# Shaping a minibinder against an archaeal PIN domain

A proline sits just past the end of a strand in this binding site, with leucines, an isoleucine and several arginines nearby. It belongs to the target, a PIN domain-containing protein from unclassified Euryarchaeota. The binder is a helical miniprotein of 64 residues.

Target sequence: MKVFLDANAVLKRYVAERGSDAMARVFLAADGGRVSLHYSLWTLGECLGVLDRLDRQGRLAPGGLARGRRALLGESARLVRLGVLLIGPLRARLVRRSWTLLLKHRLYQADAVQIATALHARADVLLTSDARVAVAAAAEGLRTLDPETQGSEVAKMLRE

Starting binder: SKEKEKLKKIFRKFTDDELEAVFHAAMKAYNANDKDSKLGKKIFIVMHAAHEVYIKRVFKNLLK

Backbone model:
């Protein structure tokens, strides 16, 4: 089972919010070798940017930015070492393929890159809480689940 | 795993661009083959060895 995470799904692991319990189960399943996780180098950049923005807005506890960065990068490196996480490179050809998607589905570039990366990795499921990404990915033939609203379905998927 | 560690020693001599190219090609080949076959298992080892070296190097610079 190849599970692709967009940036909002990854962030739920490191910033407590709606869907964090579902994402904790996903990461636990990956740690146990039950699923493989996928995201892109672009995804990491987005997550780092959101952590910085939350800190600037006063929405992280003191030291929360440093802890969040360390948790994201440290856990990602550990899961890569375990062979259960692949972080897709951002190649020019992939970016160009994303332009077709963004024109077809009227997406931001970042969202189109997420979908293009998931398609390139041949992901079985995309986890996202962005409705525009979910609709576009489904139109491209990807199964999508929203960890905020479909926690039961995420748990069921991890047992497949 | 001993195979992966030998490959990692070789890959540590590669540039970031070379590692990215190796990983990309290996991932495409892995996805195009039967993952349970002898060939698929060997491609997996190459893919993960290159990936691990690349990610460790990139993240080390970010954590400084």
């Amino acid at each position: 089972m190849k599970v692709f995470l967009d940036a909002n799904a990854v962030l739920k692991r490191y910033v407590a919010e709606r869907g964090s319990d579902a994402m904790a189960r996903v990461f636990l399943a990956a740690d146990g070798g039950r699923v493989s996780l996928h995201y892109s180098l672009w995804t990491l950049g987005e997550c780092l940017g959101v952590l910085d923005r939350l800190d600037r807005q006063g929405r992280l506890a003191p030291g929360g930015l440093a802890r969040g960065r360390r948790a994201l990068l440290g856990e990602s490196a550990r899961l890569v070492r375990l062979g259960v996480l692949l972080i897709g490179p951002l190649r020019a050809r992939l970016v160009r393929r994303s332009w077709t998607l963004l024109l077809k589905h009227r997406l931001y570039q970042a969202d189109a890159v997420q979908i293009a990366t998931a398609l390139h990795a041949r992901a079985d499921v995309l986890l996202t809480s962005d409705a525009r990404v979910a609709v576009a990915a489904a139109a491209e033939g990807l199964r999508t689940l929203d960890p905020e609203t479909q926690g039961s379905e995420v748990a069921k998927m991890l047992r497949e | 795993s001993k195979e992966k560690e030998k490959l990692k020693k070789i890959f540590r001599k590669f540039t970031d661009d070379e590692l990215e190219a190796v990983f990309h090609a290996a991932m495409k080949a892995y996805n195009a083959n039967d993952k349970d076959s002898k060939l698929g298992k060997k491609i997996f080892i190459v893919m993960h060895a290159a990936h691990e070296v690349y990610i460790k190097r990139v993240f080390k610079n970010l954590l400084k």

Every structure and every shift in binding described here comes from computation, not from experiment.

At the start, the binder's helix 2 lies over that proline, target Pro89. Helix 3 follows the target strand at Leu86 and Ile87 and reaches the helix carrying Leu73 and Val80. Each step modifies the best design so far, and its changes carry forward only where stated.

## Step 1: p.Phe23Leu + p.Ile55Tyr

Binder Phe23 rests on target Leu86 and Pro89, and binder Ile55 on Val80 and Ile87. Replacing both probably makes little difference to binding. Leu23 keeps only Pro89, while Tyr55 gives up Val80 but hydrogen-bonds to the Ile87 backbone. Gains and losses may cancel, and the starting design stays.

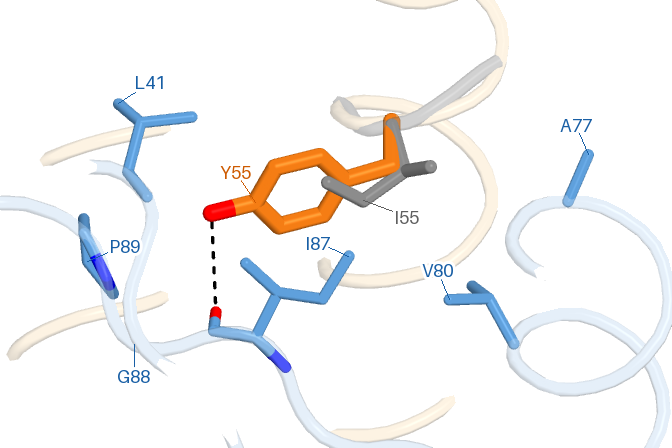
The p.Ile55Tyr change near target Val80 and Ile87, with the old side chain gray, the new one orange and target residues blue. Throughout, dashed lines are the polar contacts of just the one model drawn; the discussion ignores those that don't recur across predictions.

## Step 2: p.His24Tyr + p.Glu52Tyr

Both binder residues lean on target arginines, His24 on Arg91 and Glu52 on Arg81. The double tyrosine variant is predicted to associate far more readily than the starting design, and it is kept.

Tyr24 spreads across target Gly88, Pro89, Arg91 and His120 and hydrogen-bonds to the Pro89 backbone. Tyr52 covers Val80 and Arg81, and binder Met27 now reaches His120 and Ala121. The larger rings plausibly bury more surface, though this step cannot divide the credit.

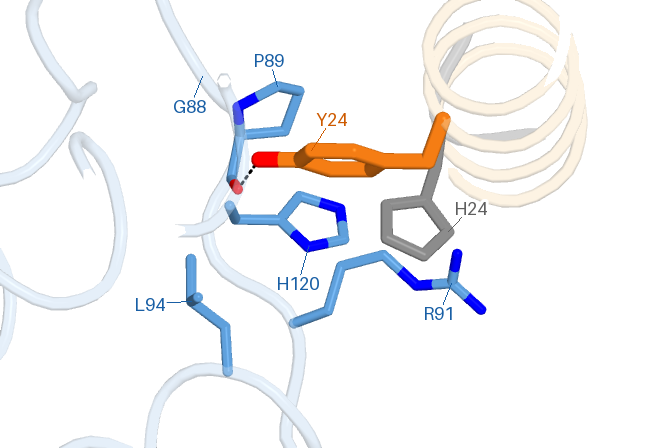
The p.His24Tyr change among target Gly88, Pro89, Arg91 and His120.

## Step 3: p.Glu20Val

Glu20, in binder helix 2, lies against target Pro89. For predicted binding, valine is beneficial, and it carries forward. Val20 touches the same proline, and binder Asn31 gains a hydrogen bond to the backbone of target Ala121. A small nonpolar side chain likely suits the proline ring better than a carboxylate, which prefers water.

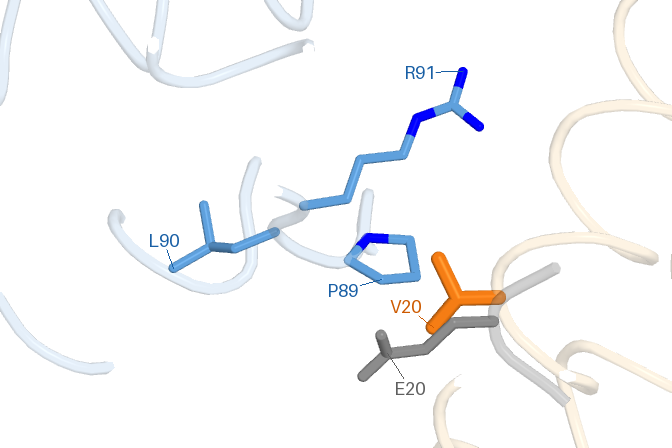
The p.Glu20Val change beside target Pro89, Leu90 and Arg91.

## Step 4: p.Lys4Arg + p.His51Asn

Binder Lys4, in helix 1, has no lasting target contact. Binder His51 touches target Val80, Leu86 and Ile87 and hydrogen-bonds to the Ile87 backbone. With both changes, the binder is expected to hold the target much as before, so neither is kept. Arg4 grazes target Leu82. Asn51 packs only against Leu86 but retains the hydrogen bond, which may matter more than the lost packing.

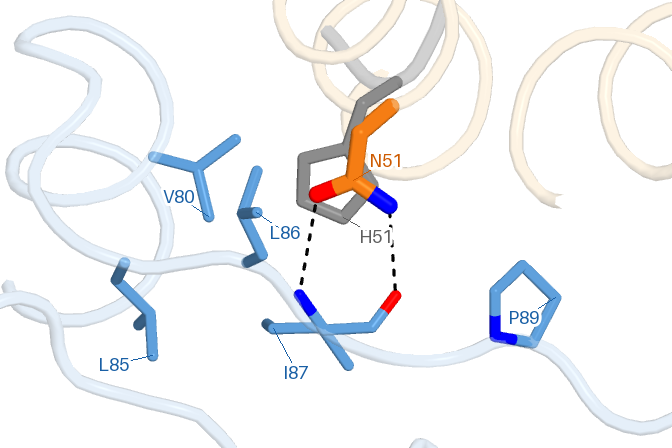
The p.His51Asn change near target Val80, Leu86 and Ile87.

## Step 5: p.Tyr24Lys + p.His51Tyr

Both binder residues bond to target backbone, Tyr24 at Pro89 and His51 at Ile87. This pair probably impairs binding severely and is dropped. No reliable bound arrangement emerges, so there are no new contacts to read. Disturbing both bonds at once is a plausible cause.

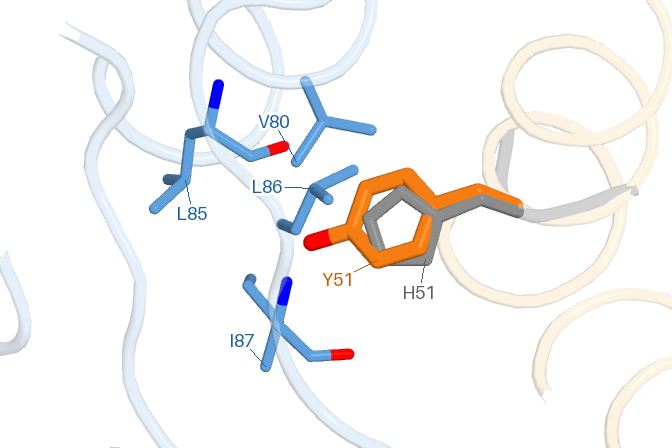
The p.His51Tyr change, overlaid on the earlier design's pose, near target Val80, Leu86 and Ile87.

## Step 6: p.Lys4Arg + p.Leu7Phe

Neither Lys4 nor Leu7, both in binder helix 1, steadily touches the target. The variant is modelled as associating about as readily as the best design so far. Arg4 and Phe7 also stay clear of the interface, which presumably explains the result.

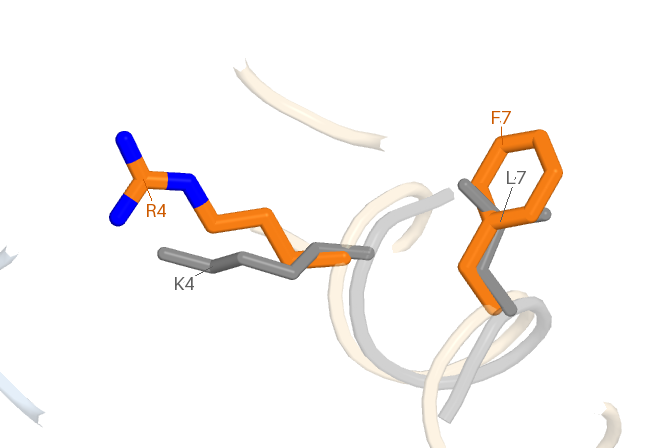
The p.Lys4Arg + p.Leu7Phe changes, with no target residue close enough to draw.

## Step 7: p.Tyr24His + p.Tyr52Glu

This restores two starting residues, where binder Tyr24 covers the target's Pro89 loop and His120, and Tyr52 meets Arg81. For computed binding, the reversal is harmful, and the tyrosines stay. His24 touches Pro89 and Arg91 but loses Gly88, His120 and the backbone bond, whereas Glu52 still packs against Val80 and Arg81. That points tentatively to position 24.

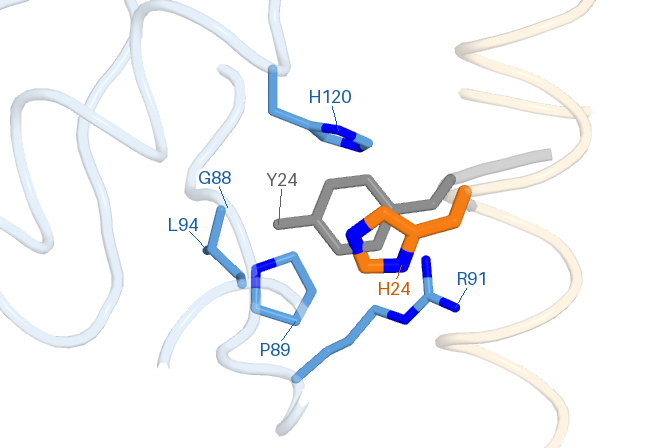
The p.Tyr24His change among target Gly88, Pro89, Arg91 and His120.

## Step 8: p.His51Met + p.Ile55Phe

Binder His51 and Ile55, a helical turn apart, share target Val80 and Ile87. Once both are replaced, the binder is predicted to bind far more loosely, and it cannot be placed with confidence. Methionine cannot reproduce the histidine's hydrogen bond, and phenylalanine may crowd the site, although the tolerated Tyr55 of step 1 argues against bulk alone.

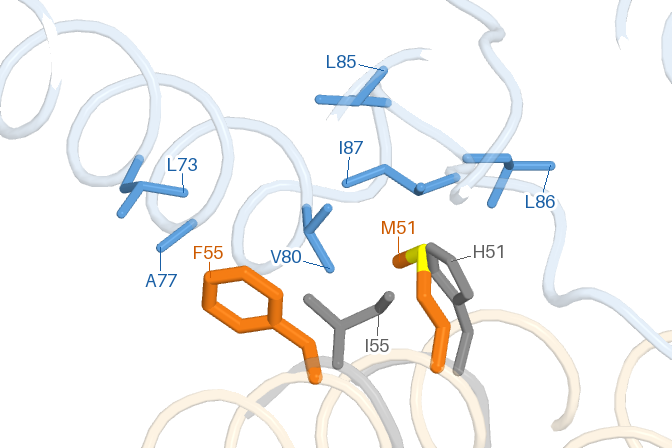
The p.His51Met + p.Ile55Phe changes, overlaid on the earlier design's pose, near target Val80, Leu86 and Ile87.

## Step 9: p.Lys4Arg

Binder Lys4, which has no steady partner on the target, now changes alone. Arginine probably makes no real difference to binding. It finds no partner either, as one might expect when a charge is conserved away from the interface.

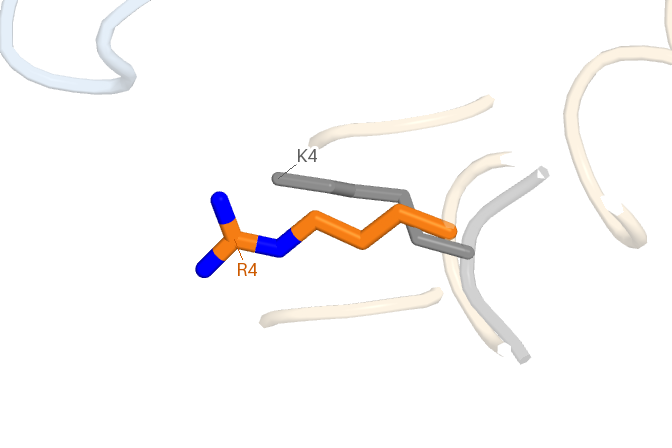
The p.Lys4Arg change, with no target residue within drawing range.

## Step 10: p.His51Met + p.Tyr52Glu

Binder His51 bonds to the target strand at Ile87, and its neighbour Tyr52 rests on Arg81. The variant is predicted to associate far less readily than the best design so far. Its bound geometry is uncertain. Glu52 allows a defined complex at the start and in step 7, so suspicion again falls on Met51, although it is not tested alone.

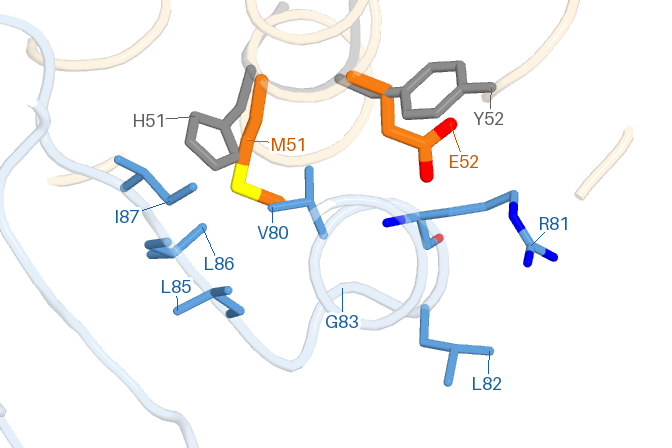
The p.His51Met + p.Tyr52Glu changes, overlaid on the earlier design's pose, near target Val80, Arg81 and Ile87.

## Step 11: p.Asn31Glu + p.Tyr54Val

Binder Asn31 hydrogen-bonds to target Lys2 and the Ala121 backbone and touches Arg122, while binder Tyr54 lies on Pro89. For predicted binding, the pair is very harmful. Glu31 forms a salt bridge with Lys2 but loses the backbone bond, and Val54 falls short of the target. Binder His48 also loses its bonds to the Val80 and Arg81 backbone. The new charge pair apparently cannot repay these losses, and either change could be responsible.

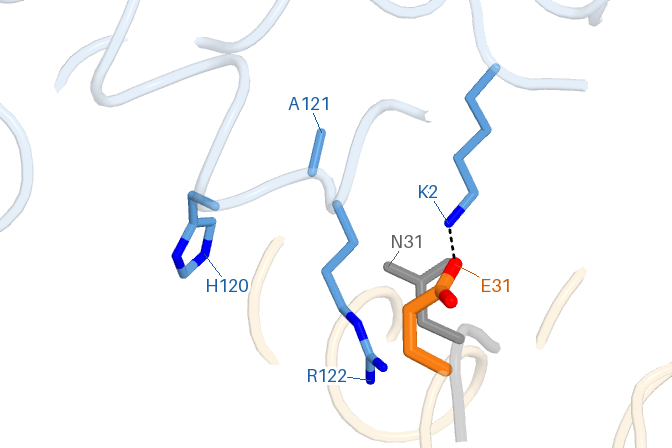
The p.Asn31Glu change near target Lys2, Ala121 and Arg122.

## Step 12: p.Val20Glu + p.His51Asp

Binder Val20 sits on target Pro89, and His51 against Val80, Leu86 and Ile87. With acids at both positions, the binder is expected to bind far more loosely, and no dependable pose is found. Glu20 undoes the gain of step 3. Asp51 likely adds to the damage: it resembles asparagine in shape, but brings a charge to a nonpolar patch and cannot donate a hydrogen bond.

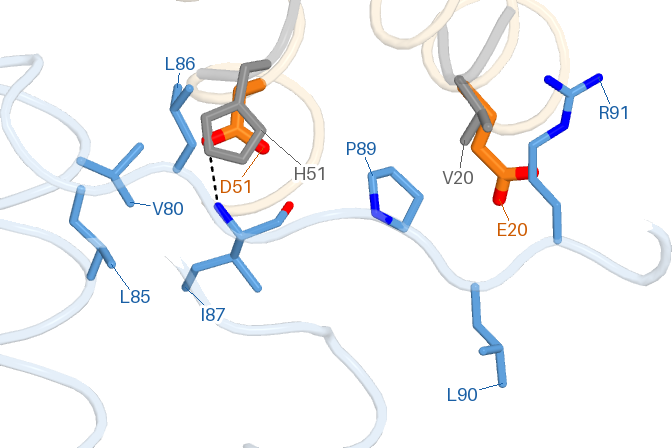
The p.Val20Glu + p.His51Asp changes near target Leu86, Ile87, Pro89 and Arg91.

## Step 13: p.Lys35Arg + p.Phe59Met

Binder Lys35, in a loop, brushes target Met1, while Phe59 nestles among target Leu44, Leu73, Ser76, Ala77 and Ile87. The pair probably leaves binding about the same. Arg35 remains peripheral, and Met59 keeps only Leu73. The contacts do not explain why so much lost packing costs so little.

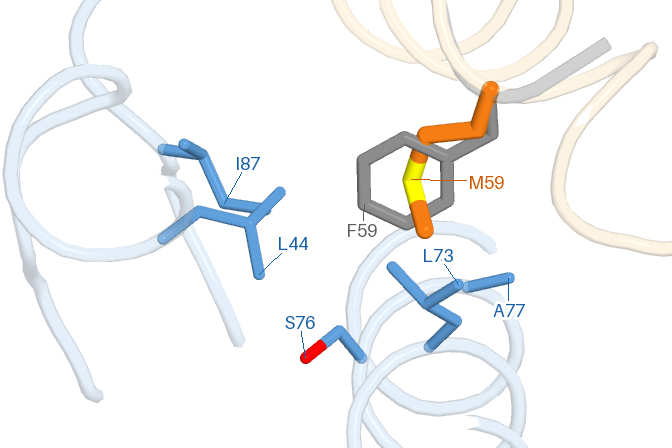
The p.Phe59Met change among target Leu44, Leu73, Ser76, Ala77 and Ile87.

## Step 14: p.Met47Glu + p.Asn61Glu

Binder Met47 touches target Leu86, and binder Asn61 has no lasting contact. The variant is computed to associate about as readily as the best design so far. Glu47 only skims Leu86, and Glu61 stays free. Binder His48 now packs against Leu86, perhaps compensating.

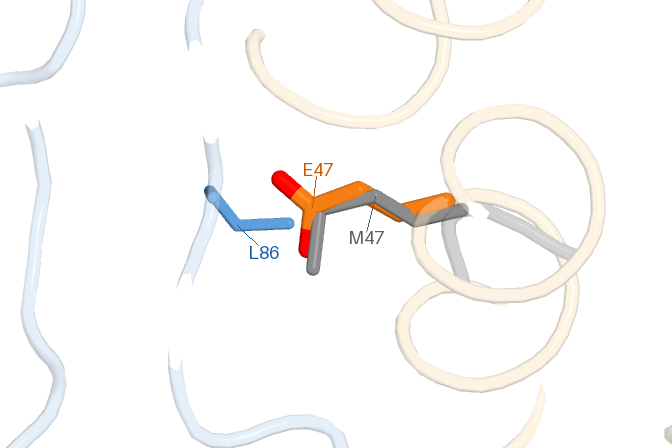
The p.Met47Glu change beside target Leu86.

## Step 15: p.Tyr52Gln

Binder Tyr52 lies along target Arg81. For predicted binding, glutamine is inconsequential, and tyrosine stays. Gln52 touches both Val80 and Arg81, so a ring seems unnecessary here. This strengthens the case that Tyr24 supplies much of the gain in step 2.

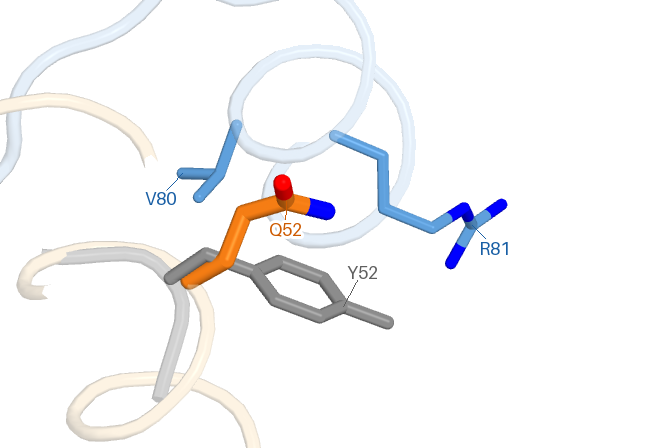
The p.Tyr52Gln change beside target Val80 and Arg81.

## Step 16: p.Tyr24Ser

Binder Tyr24 spans target Gly88, Pro89, Arg91 and His120 and bonds to the Pro89 backbone. With serine in its place, the binder is predicted to bind more loosely. Ser24 retains only Arg91. This single change suggests that a hydroxyl is not enough without the ring, which covers the loop and carries the hydroxyl out to the backbone.

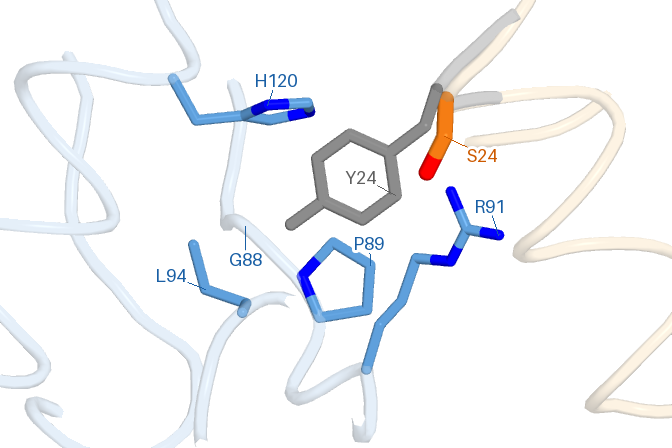
The p.Tyr24Ser change among target Gly88, Pro89, Arg91 and His120.

## Step 17: p.Leu63Val

Leu63, near the binder's C terminus, rests on target Leu73. Shortening it probably has little effect on binding. Val63 hardly reaches Leu73, but binder Phe59 and Leu62 also cover that residue and may make the contact dispensable.

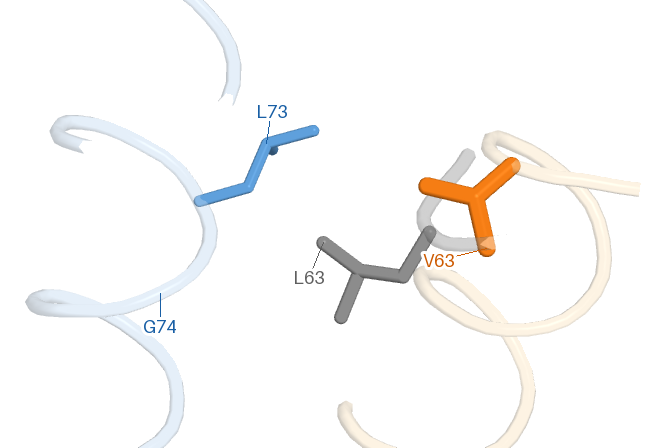
The p.Leu63Val change near target Leu73 and Gly74.

## Step 18: p.Phe44Ser + p.His51Asn

Binder Phe44 touches target Gly83, and His51 packs against Val80, Leu86 and Ile87 while bonding to the Ile87 backbone. The variant is predicted to associate more readily than the best design so far, and both changes are kept.

Ser44 makes no steady contact, and Asn51 preserves the backbone bond and the Leu86 contact. Binder His48 trades its bonds to the Val80 and Arg81 backbone for packing and a backbone bond at Gly83. Removing the phenyl ring may let helix 3 settle differently. Asn51 brings no gain in step 4, which implicates Ser44 or the combination, but Ser44 is never tried alone.

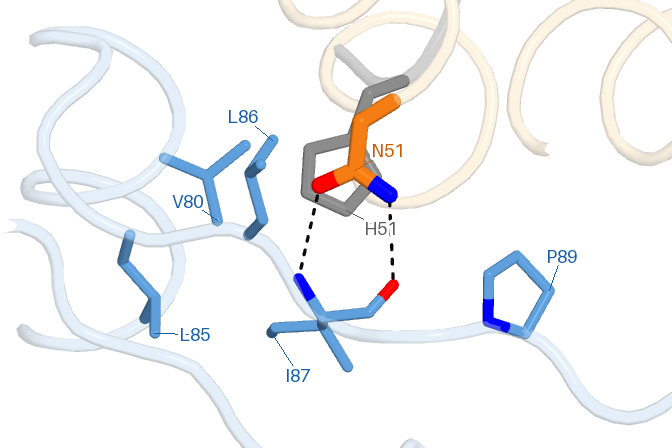
The p.His51Asn change beside target Val80, Leu86, Ile87 and Pro89.

## The resulting design

The best design overall is that of step 18, carrying p.Glu20Val + p.His24Tyr + p.Phe44Ser + p.His51Asn + p.Glu52Tyr. It is predicted to bind far better than the start, with a confidently modelled interface.

Final binder: SKEKEKLKKIFRKFTDDELVAVFYAAMKAYNANDKDSKLGKKISIVMHAANYVYIKRVFKNLLK

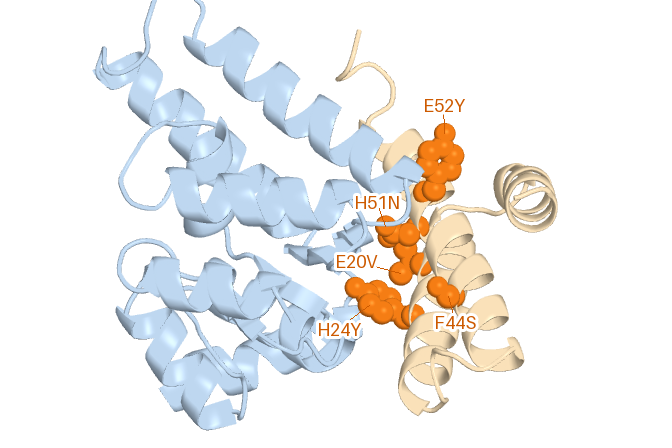
The whole final complex, with the target pale blue, the binder pale orange and side chains that differ from the start as orange spheres.

## What this target wants from a binder

The predictions favor nonpolar packing around target Pro89 and the preceding strand, secured by hydrogen bonds to the target's backbone. On binder helix 2, that means tyrosine at 24, with the reach to cover the loop and bond to Pro89, and a small nonpolar residue such as valine at 20. Binder Phe23 and Met27 extend the packing, and Asn31 bonds to target Lys2 and Ala121.

On helix 3, they favor a compact, neutral hydrogen-bonding residue at 51 facing the Ile87 backbone, either histidine or asparagine, with asparagine plus serine at 44 doing best. Binder Tyr54, Ile55 and Phe59 supply hydrophobic cover, though 55 and 59 show some latitude. Positions 47, 52 and 63 also tolerate substitution, and the helix 1 changes offer nothing.

The predictions disfavor shrinking Tyr24 or placing an acid at 20. On the evidence of paired changes only, they also disfavor methionine, tyrosine or aspartate at 51, and giving up Asn31 and Tyr54 together, even for a salt bridge.